Improving a nanobody against a bacterial cupin

The target is a bacterial protein with a conserved cupin 2 barrel domain. The site considered here combines several beta strands, their neighbouring loops and the N-terminal segment.

Target sequence: MTVRRGPPATKHGRTETYRKESTMGNEQVAPKTKGVTVELLSTVDLASEIEGMEGRQLRTRMVTIEPGGVFGPVHDHVGRPGTVYILQGTITDHRNGVATDYGPGVGWPEDRNTTHWLENRGTVPAVEISVDIVRKD

Starting nanobody (VHH) sequence: DVQLVESGGGLVQAGGSLRLSCAASGFTSPARFMYWGRQAPGKGREWVSGIFVLLNLAAYAKSVKGRFTISRDNAKNTLYLQMNNLKPEDTALYYCARVDVNNPDSAYWGQGTQVTVSS

Here is the predicted structure of the unmutated complex.
């Protein structure tokens, strides 16, 4: 046998263990980004597509978070609404002191009410597709 | 029996190139994601590059982007890693890994092929 199967990434690690403080103003618990690669896949210039959208684009990005990687620190999505879809692995979303695990096939919105940070506690790379509207610059 | 068999490693001088291959056999479930990792002596495993099979969509670690290219041949069920402009810090055991549709939380991986880059 020339193949070794790595340990399964477990969803049983979804807990409140990262909740050590009040959720308000707790940016000090979120690590800086590490082990994250972002690839721009496509864009649509919205100026010629929708009246009033000058200077904005719709973009699709692929974000890879390696095992043990973190997409931080705590960040918001004000002015850059979007959606995320998990293609591979499990991503742990930290918001309001609550950690929630999302696996493949799960999607969520990111809007002005979203302030969070993400990590991959699994043993395989986690990959998400992010689609958002942002300024072109 | 499932198998992932890597080949193409060897000794190469800095600045050189190698092409790694990973032949997959015996799998009854389709691949969702295939990737290369590497492990240098005394270090943990490091992500290198991966590809989504159906989307033909590739991703790269920052340390290898622009130098390495992942690809696959569907007909041969083989994953490739073209490594250009190799550096001594690329020295490692390189292994391929496969995540199947039916078991997305874990990977199968081979025994690896050694790449040694001399200065």
């Amino acid at each position: 046998m020339t193949v070794r199967r790595g340990p399964p990434a477990t969803k049983h690690g979804r807990t409140e263990t990262y909740r050590k403080e009040s959720t308000m103003g707790n940016e000090q618990v979120a690590p800086k980004t590490k082990g994250v690669t972002v690839e721009l896949l496509s864009t649509v210039d919205l100026a010629s597509e929708i009246e009033g959208m000058e200077g904005r684009q719709l973009r699709t990005r692929m974000v890879t978070i390696e095992p043990g990687g973190v997409f931080g620190p705590v960040h918001d999505h004000v002015g850059r609404p979007g959606t995320v879809y998990i293609l591979q692995g499990t991503i742990t979303d930290h918001r309001n002191g609550v950690a929630t695990d999302y696996g493949p096939g799960v999607g969520w919105p990111e809007d002005r009410n979203t302030t969070h940070w993400l990590e991959n506690r699994g043993t395989v790379p986690a990959v998400e597709i992010s689609v958002d509207i942002v300024r072109k610059d | 029996d499932v198998q992932l068999v890597e080949s193409g490693g060897g000794l190469v001088q800095a600045g050189g190139s190698l092409r790694l291959s990973c032949a997959a056999s015996g799998f009854t479930s389709p691949a969702r994601f295939m990737y290369w990792g590497r492990q240098a002596p005394g270090k943990g495993r490091e992500w290198v590059s991966g590809i989504f099979v159906l989307l033909n969509l590739a991703a790269y670690a920052k340390s290898v982007k622009g130098r390495f290219t992942i690809s696959r041949d569907n007909a041969k069920n083989t994953l490739y890693l073209q490594m250009n402009n190799l550096k001594p810090e690329d020295t490692a055991l390189y292994y391929c890994a496969r995540v199947d549709v039916n078991n997305p939380d874990s990977a199968y991986w081979g025994q690896g092929t050694q790449v040694t880059v001399s200065s």

Every structure and every verdict on binding here comes from computation, not measurement. Residues are numbered sequentially along each chain, not by an antibody scheme. Each variant is made from and compared with the working design, the best so far. Initially this is the starting nanobody, which cannot be placed reliably on the target.

Q: Binder Phe33 lies in CDR1 and has no established target partner. What does Phe33Thr do?

A: It is predicted to diminish binding. A small polar side chain replaces an aromatic ring, but neither design has a dependable pose to show why that matters. Phe33 stays.

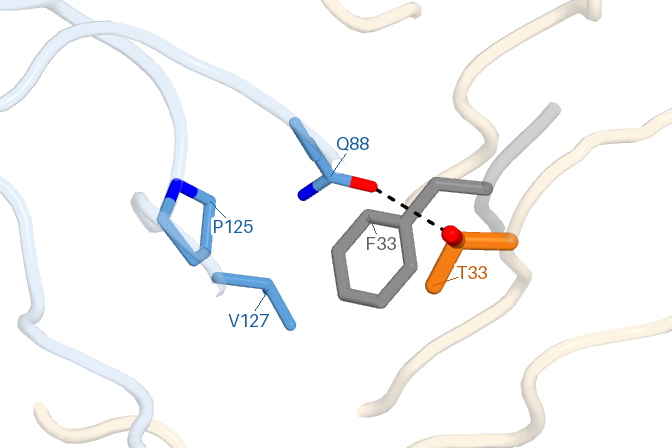
Phe33Thr, with the old side chain in gray, the new one in orange, and target Gln88, Pro125 and Val127 in blue. Throughout, dashed lines are the polar contacts of just the one model drawn; only those that persist from model to model count as bonds in the text.

Q: The contacts of Tyr35, also in CDR1, are equally uncertain. How does Tyr35Ala fare?

A: The variant is a poorer predicted binder and is dropped. Its placement remains unclear, so the lost ring could matter to either the interface or the nanobody's own structure.

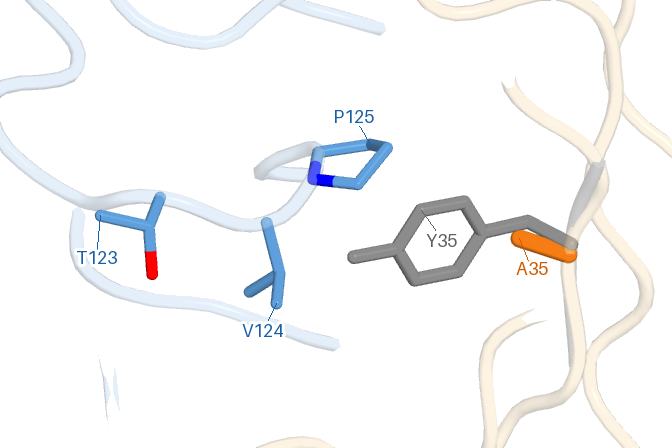
Tyr35Ala with target Thr123, Val124 and Pro125.

Q: Leu57Ile moves a side-chain branch in CDR2, where Leu57 has no assignable contacts. What follows?

A: The variant ranks worse, and Leu57 is kept. Both residues are hydrophobic, which suggests that shape matters, although no reliable contacts support this.

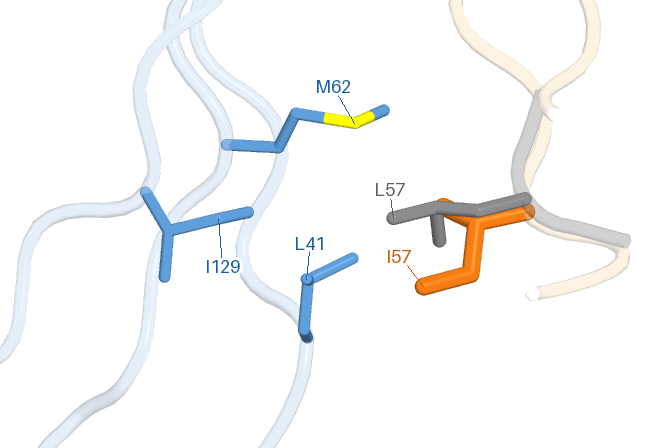
Leu57Ile with target Leu41, Met62 and Ile129.

Q: Val99 and Ser106 sit in CDR3, their partners undetermined. What is the effect of Val99Gln+Ser106Phe?

A: The pair is predicted to be damaging and is discarded. No convincing pose emerges, and the two effects cannot be separated.

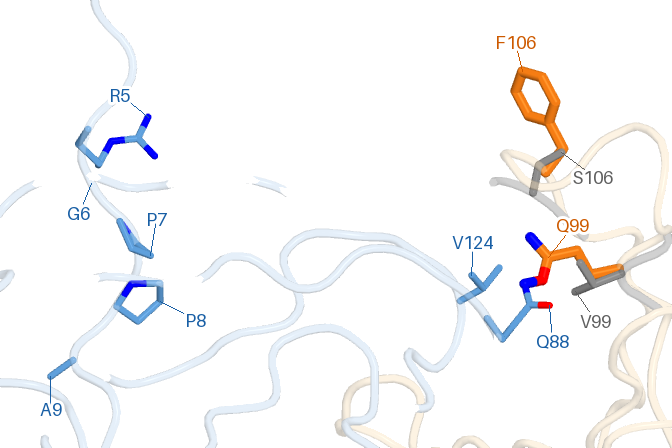
Val99Gln+Ser106Phe with target Arg5 through Ala9, Gln88 and Val124.

Q: Ser106Tyr+Ala107Glu adds a ring and a negative charge at two small CDR3 residues with no defined contacts. How does it compare?

A: It is predicted to bind more weakly, so neither replacement is retained. The geometry is too uncertain to supply a reason.

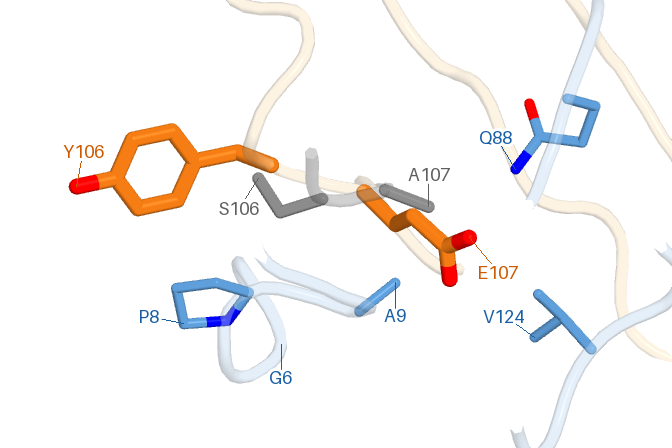
Ser106Tyr+Ala107Glu, with the old binder laid onto the new pose, beside target Gly6, Pro8, Ala9, Gln88 and Val124.

Q: Asn103 in CDR3 likewise has no known partner. Does Asn103Tyr change the prediction?

A: The replacement is predicted to be tolerated, ranking about the same. The nanobody still lacks a settled position, and the working design is unchanged.

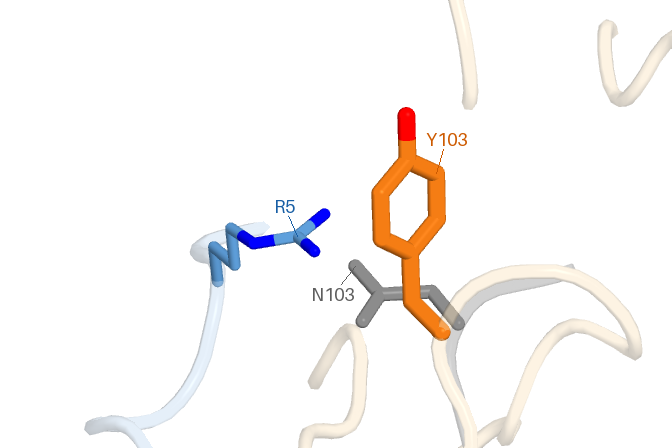
Asn103Tyr with target Arg5.

Q: Phe52 in CDR2 and Tyr108 in CDR3 are aromatics with unresolved contacts. What comes of Phe52His+Tyr108Val?

A: The variant ranks worse and is set aside. Both side chains shrink, but without a trustworthy pose or separate variants, neither can be blamed.

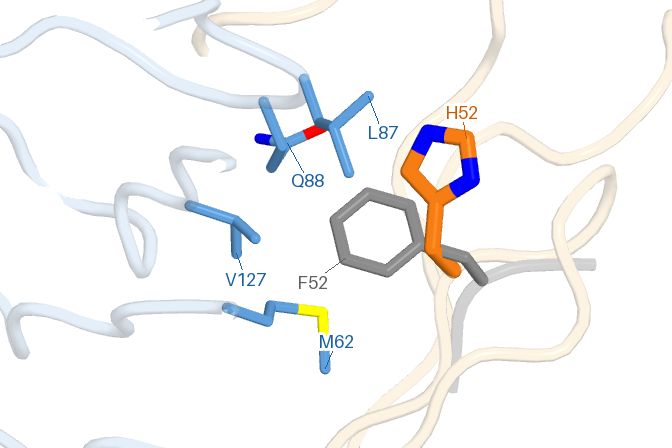
Phe52His with target Met62, Leu87, Gln88 and Val127.

Q: Arg32 is a long, positively charged CDR1 residue with no assignable partner. What does Arg32Asn do?

A: It is predicted to boost binding greatly, and the variant becomes the working design. The nanobody now has a well-defined pose, in which Asn32 hydrogen bonds to target Gln88 and to the backbone of target Leu87. A short amide can both donate and accept hydrogen bonds, and probably fits close to this strand where arginine would be too long.

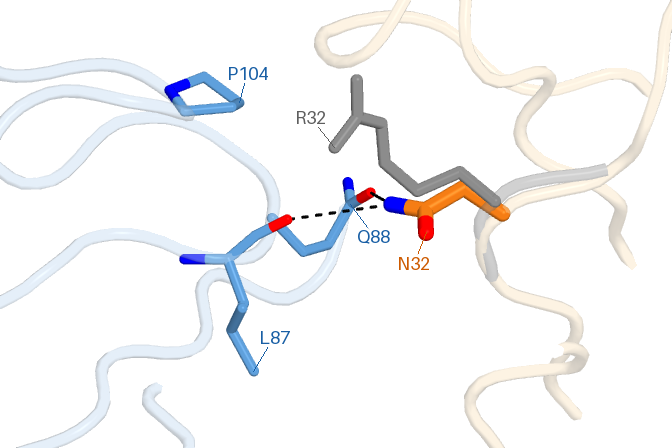
Arg32Asn with target Leu87, Gln88 and Pro104.

Q: In this working design, binder Phe33 rests against target Gln88 and Pro125. How does Phe33Trp fare?

A: The variant is a far poorer predicted binder, and Phe33 stays. It can no longer be placed reliably, perhaps because the larger double ring does not fit the available space.

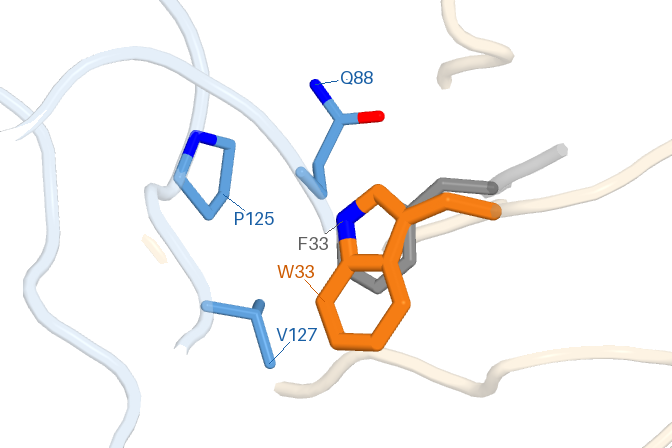
Phe33Trp with target Gln88, Pro125 and Val127.

Q: Phe33Leu puts a smaller hydrophobic group in place of the same ring, which meets target Gln88 and Pro125. What happens?

A: The variant ranks far worse and is rejected. Its pose is uncertain too. Hydrophobicity alone seems insufficient here, and a flat ring may lie against the target's proline better than a branched chain does.

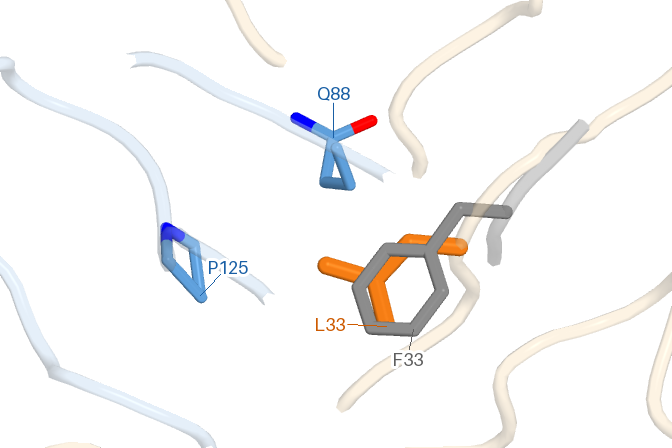
Phe33Leu with target Gln88 and Pro125.

Q: In CDR3, Asp105 hydrogen bonds to target Thr90, while Ser106 only grazes target Val124. What is the effect of Asp105Phe+Ser106Asp?

A: The pair is predicted to diminish binding and is not adopted. Phe105 lies against target Pro104, and Asp106 brushes target Arg5 through Pro8, Thr123 and Val124. These contacts may not repay the lost bond to Thr90, though either replacement could be responsible.

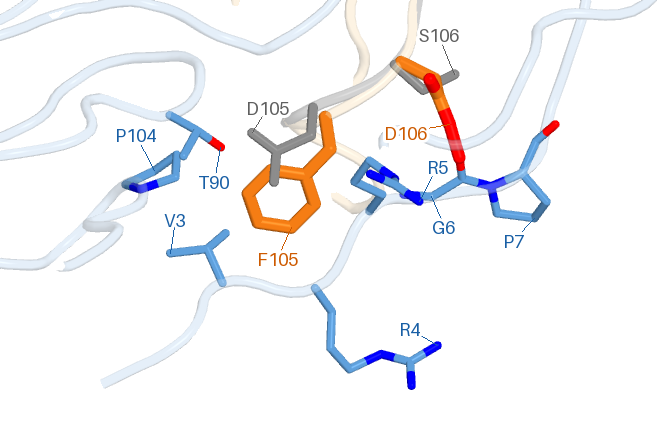
Asp105Phe+Ser106Asp, with the old binder laid onto the new pose, beside target Val3 through Pro7, Thr90 and Pro104.

Q: Phe33Tyr adds a hydroxyl to the CDR1 ring that contacts target Gln88 and Pro125. How does it compare?

A: The variant is predicted to bind more tightly, and Tyr33 joins Asn32 in the working design. Tyrosine keeps both contacts and also reaches target Val127. Elsewhere, binder Trp47 gains packing against target Thr37, and binder Ala59 against target Glu39. The likely explanation is that tyrosine preserves the single flat ring while extending its reach, letting the neighbouring surface settle more closely.

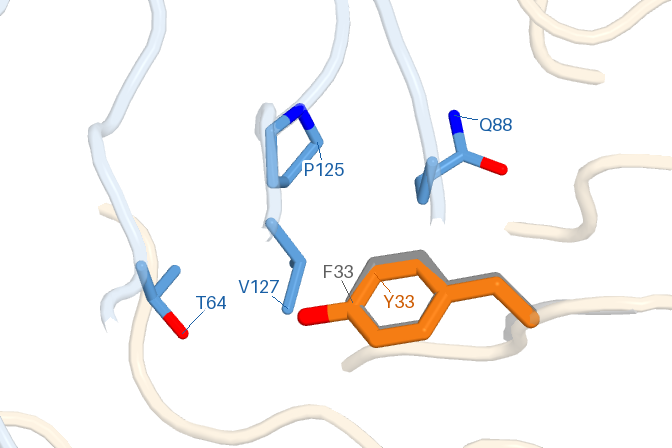
Phe33Tyr with target Thr64, Gln88, Pro125 and Val127.

Q: The backbone of Ala107 in CDR3 hydrogen bonds to the backbone of target Gly6. What does Ala107Glu do on its own?

A: It is predicted to be severely damaging, so Ala107 remains. No dependable pose survives. Glutamate has the same backbone groups, but its longer, charged side chain may prevent the close approach that the bond requires.

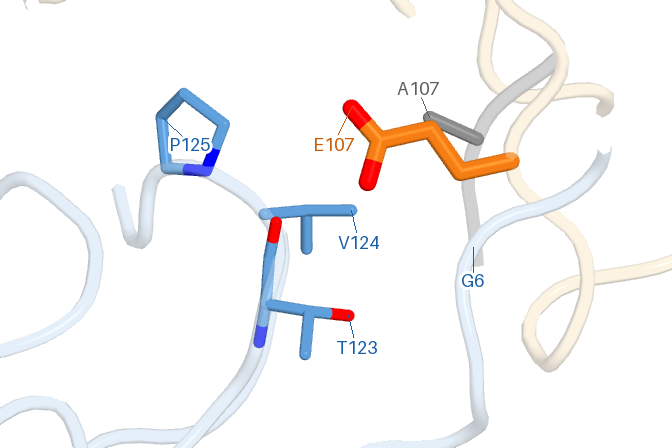
Ala107Glu, laid onto the earlier design's pose, with target Gly6, Thr123, Val124 and Pro125.

Q: In CDR2, Phe52 contacts target Met62, Leu87, Gln88 and Val127, and Ala59 touches target Glu39. What comes of Phe52Ile+Ala59Ser?

A: The pair is predicted to be advantageous, and both replacements are carried forward. Ile52 keeps the contacts with target Leu87 and Val127, while Ser59 stays against target Glu39 and adds a hydrogen bond to target Thr64. Binder Leu55 now meets target Leu87, although binder Trp47 loses a backbone hydrogen bond to target Glu66. The gain could reflect the new hydroxyl, a snugger fit around the smaller isoleucine, or both.

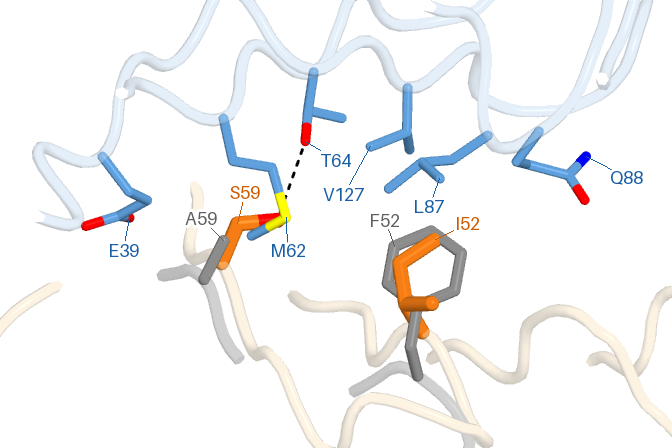
Phe52Ile+Ala59Ser with target Glu39, Met62, Thr64, Leu87, Gln88 and Val127.

Q: Binder Ser59 touches target Glu39 and bonds to target Thr64, while binder Asp105 bonds to target Thr90. How does Ser59Arg+Asp105Glu fare?

A: The variant is predicted to bind far more weakly and is discarded. Its placement becomes unreliable, so there is no evidence of a salt bridge from arginine to target Glu39. Both replacements lengthen a short hydrogen-bonding side chain, and either might crowd the interface.

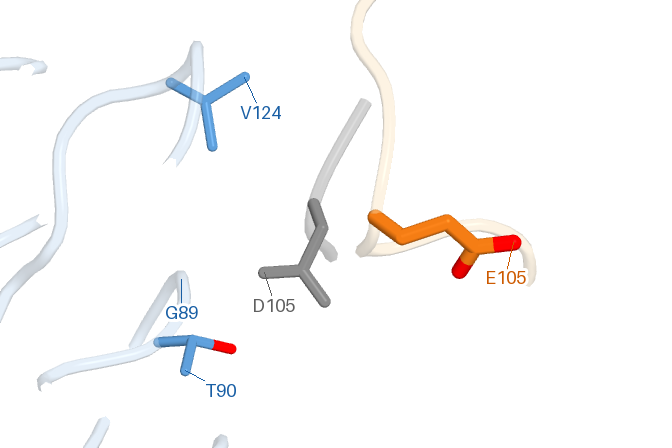
Asp105Glu, laid onto the earlier design's pose, with target Gly89, Thr90 and Val124.

Q: Tyr33 in CDR1 lies against target Gln88, Pro125 and Val127. What is the effect of Tyr33Arg?

A: The variant ranks far worse, and Tyr33 is kept. No clear pose remains. A flexible, charged chain is probably a poor substitute for a ring on this partly hydrophobic patch.

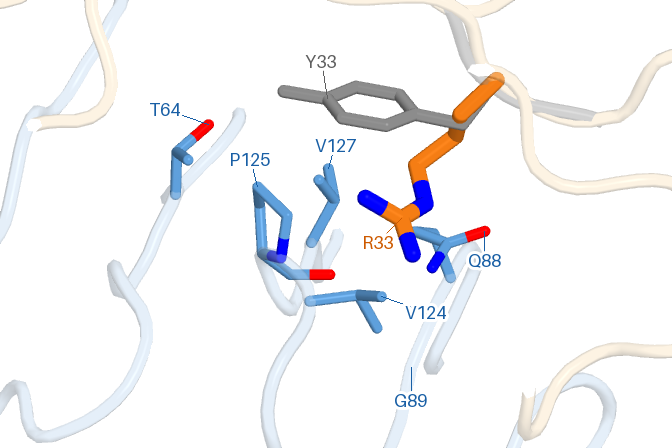
Tyr33Arg, laid onto the earlier design's pose, with target residues including Gln88, Pro125 and Val127.

Q: Leu55 in CDR2 rests on target Leu87. What does Leu55Ile do?

A: It gives a poorer predicted binder, so Leu55 stays. Ile55 makes only glancing contact with target Leu87, and binder Ser59 shifts its packing from target Glu39 to target Met62. Branching nearer the backbone probably reduces the side chain's reach and nudges the loop.

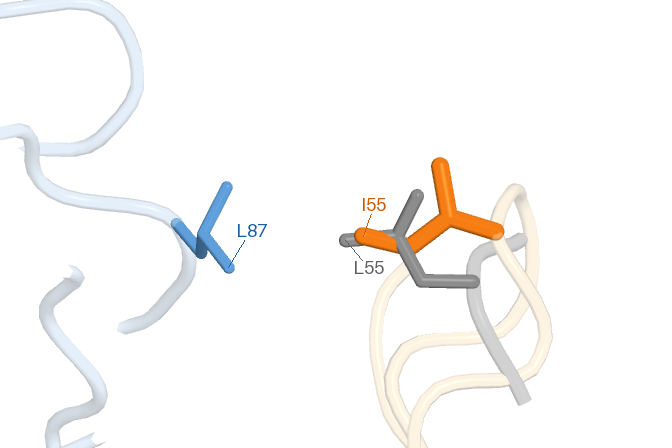
Leu55Ile with target Leu87.

The best design overall carries Arg32Asn+Phe33Tyr+Phe52Ile+Ala59Ser. It ranks far better than the start and has a confidently predicted interface.

Final sequence: DVQLVESGGGLVQAGGSLRLSCAASGFTSPANYMYWGRQAPGKGREWVSGIIVLLNLASYAKSVKGRFTISRDNAKNTLYLQMNNLKPEDTALYYCARVDVNNPDSAYWGQGTQVTVSS

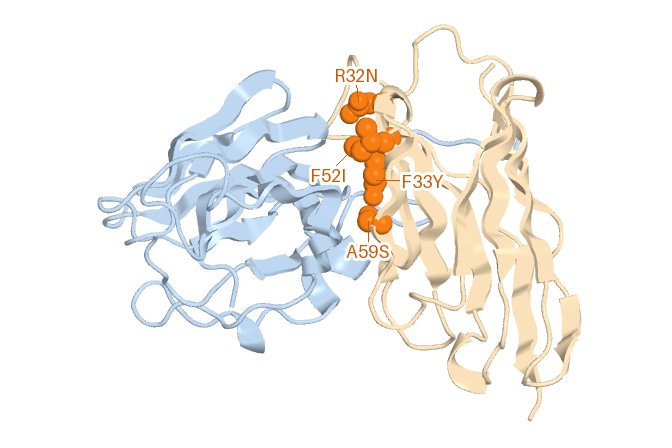
The whole final complex, with the target in pale blue, the binder in pale orange and the side chains that differ from the start as orange spheres.

The predictions favor a binder that fits closely around target Leu87, Gln88, Pro125 and Val127. In CDR1, that means a short amide at position 32 and a single aromatic ring at 33, with tyrosine ahead of phenylalanine. In CDR2, they favor hydrophobic Ile52 together with small, polar Ser59, tested only as a pair. Leucine is preferred to isoleucine at 55 and, in the starting background, at 57, which in the final model lies against target Leu41 and Met62.

In CDR3, the predictions favor keeping small Ala107 beside target Gly6, and probably Asp105 for its bond to target Thr90. The final model also has binder Tyr35 against target Pro125 and binder Tyr108 against target Val3 and Arg5. The framework contributes contacts that no variant tests directly: binder Trp109 and Gln111 pair their backbones with target Arg4 and Thr2, binder Trp47 covers target Thr37, Thr64, Glu66 and Pro125, and binder Lys65 forms a salt bridge with target Glu39.

The choices predicted to weaken binding, and so to avoid, are long charged side chains at binder positions 32, 33 and 107, an oversized or non-aromatic residue at 33, alanine at 35, and lengthening 59 and 105 together.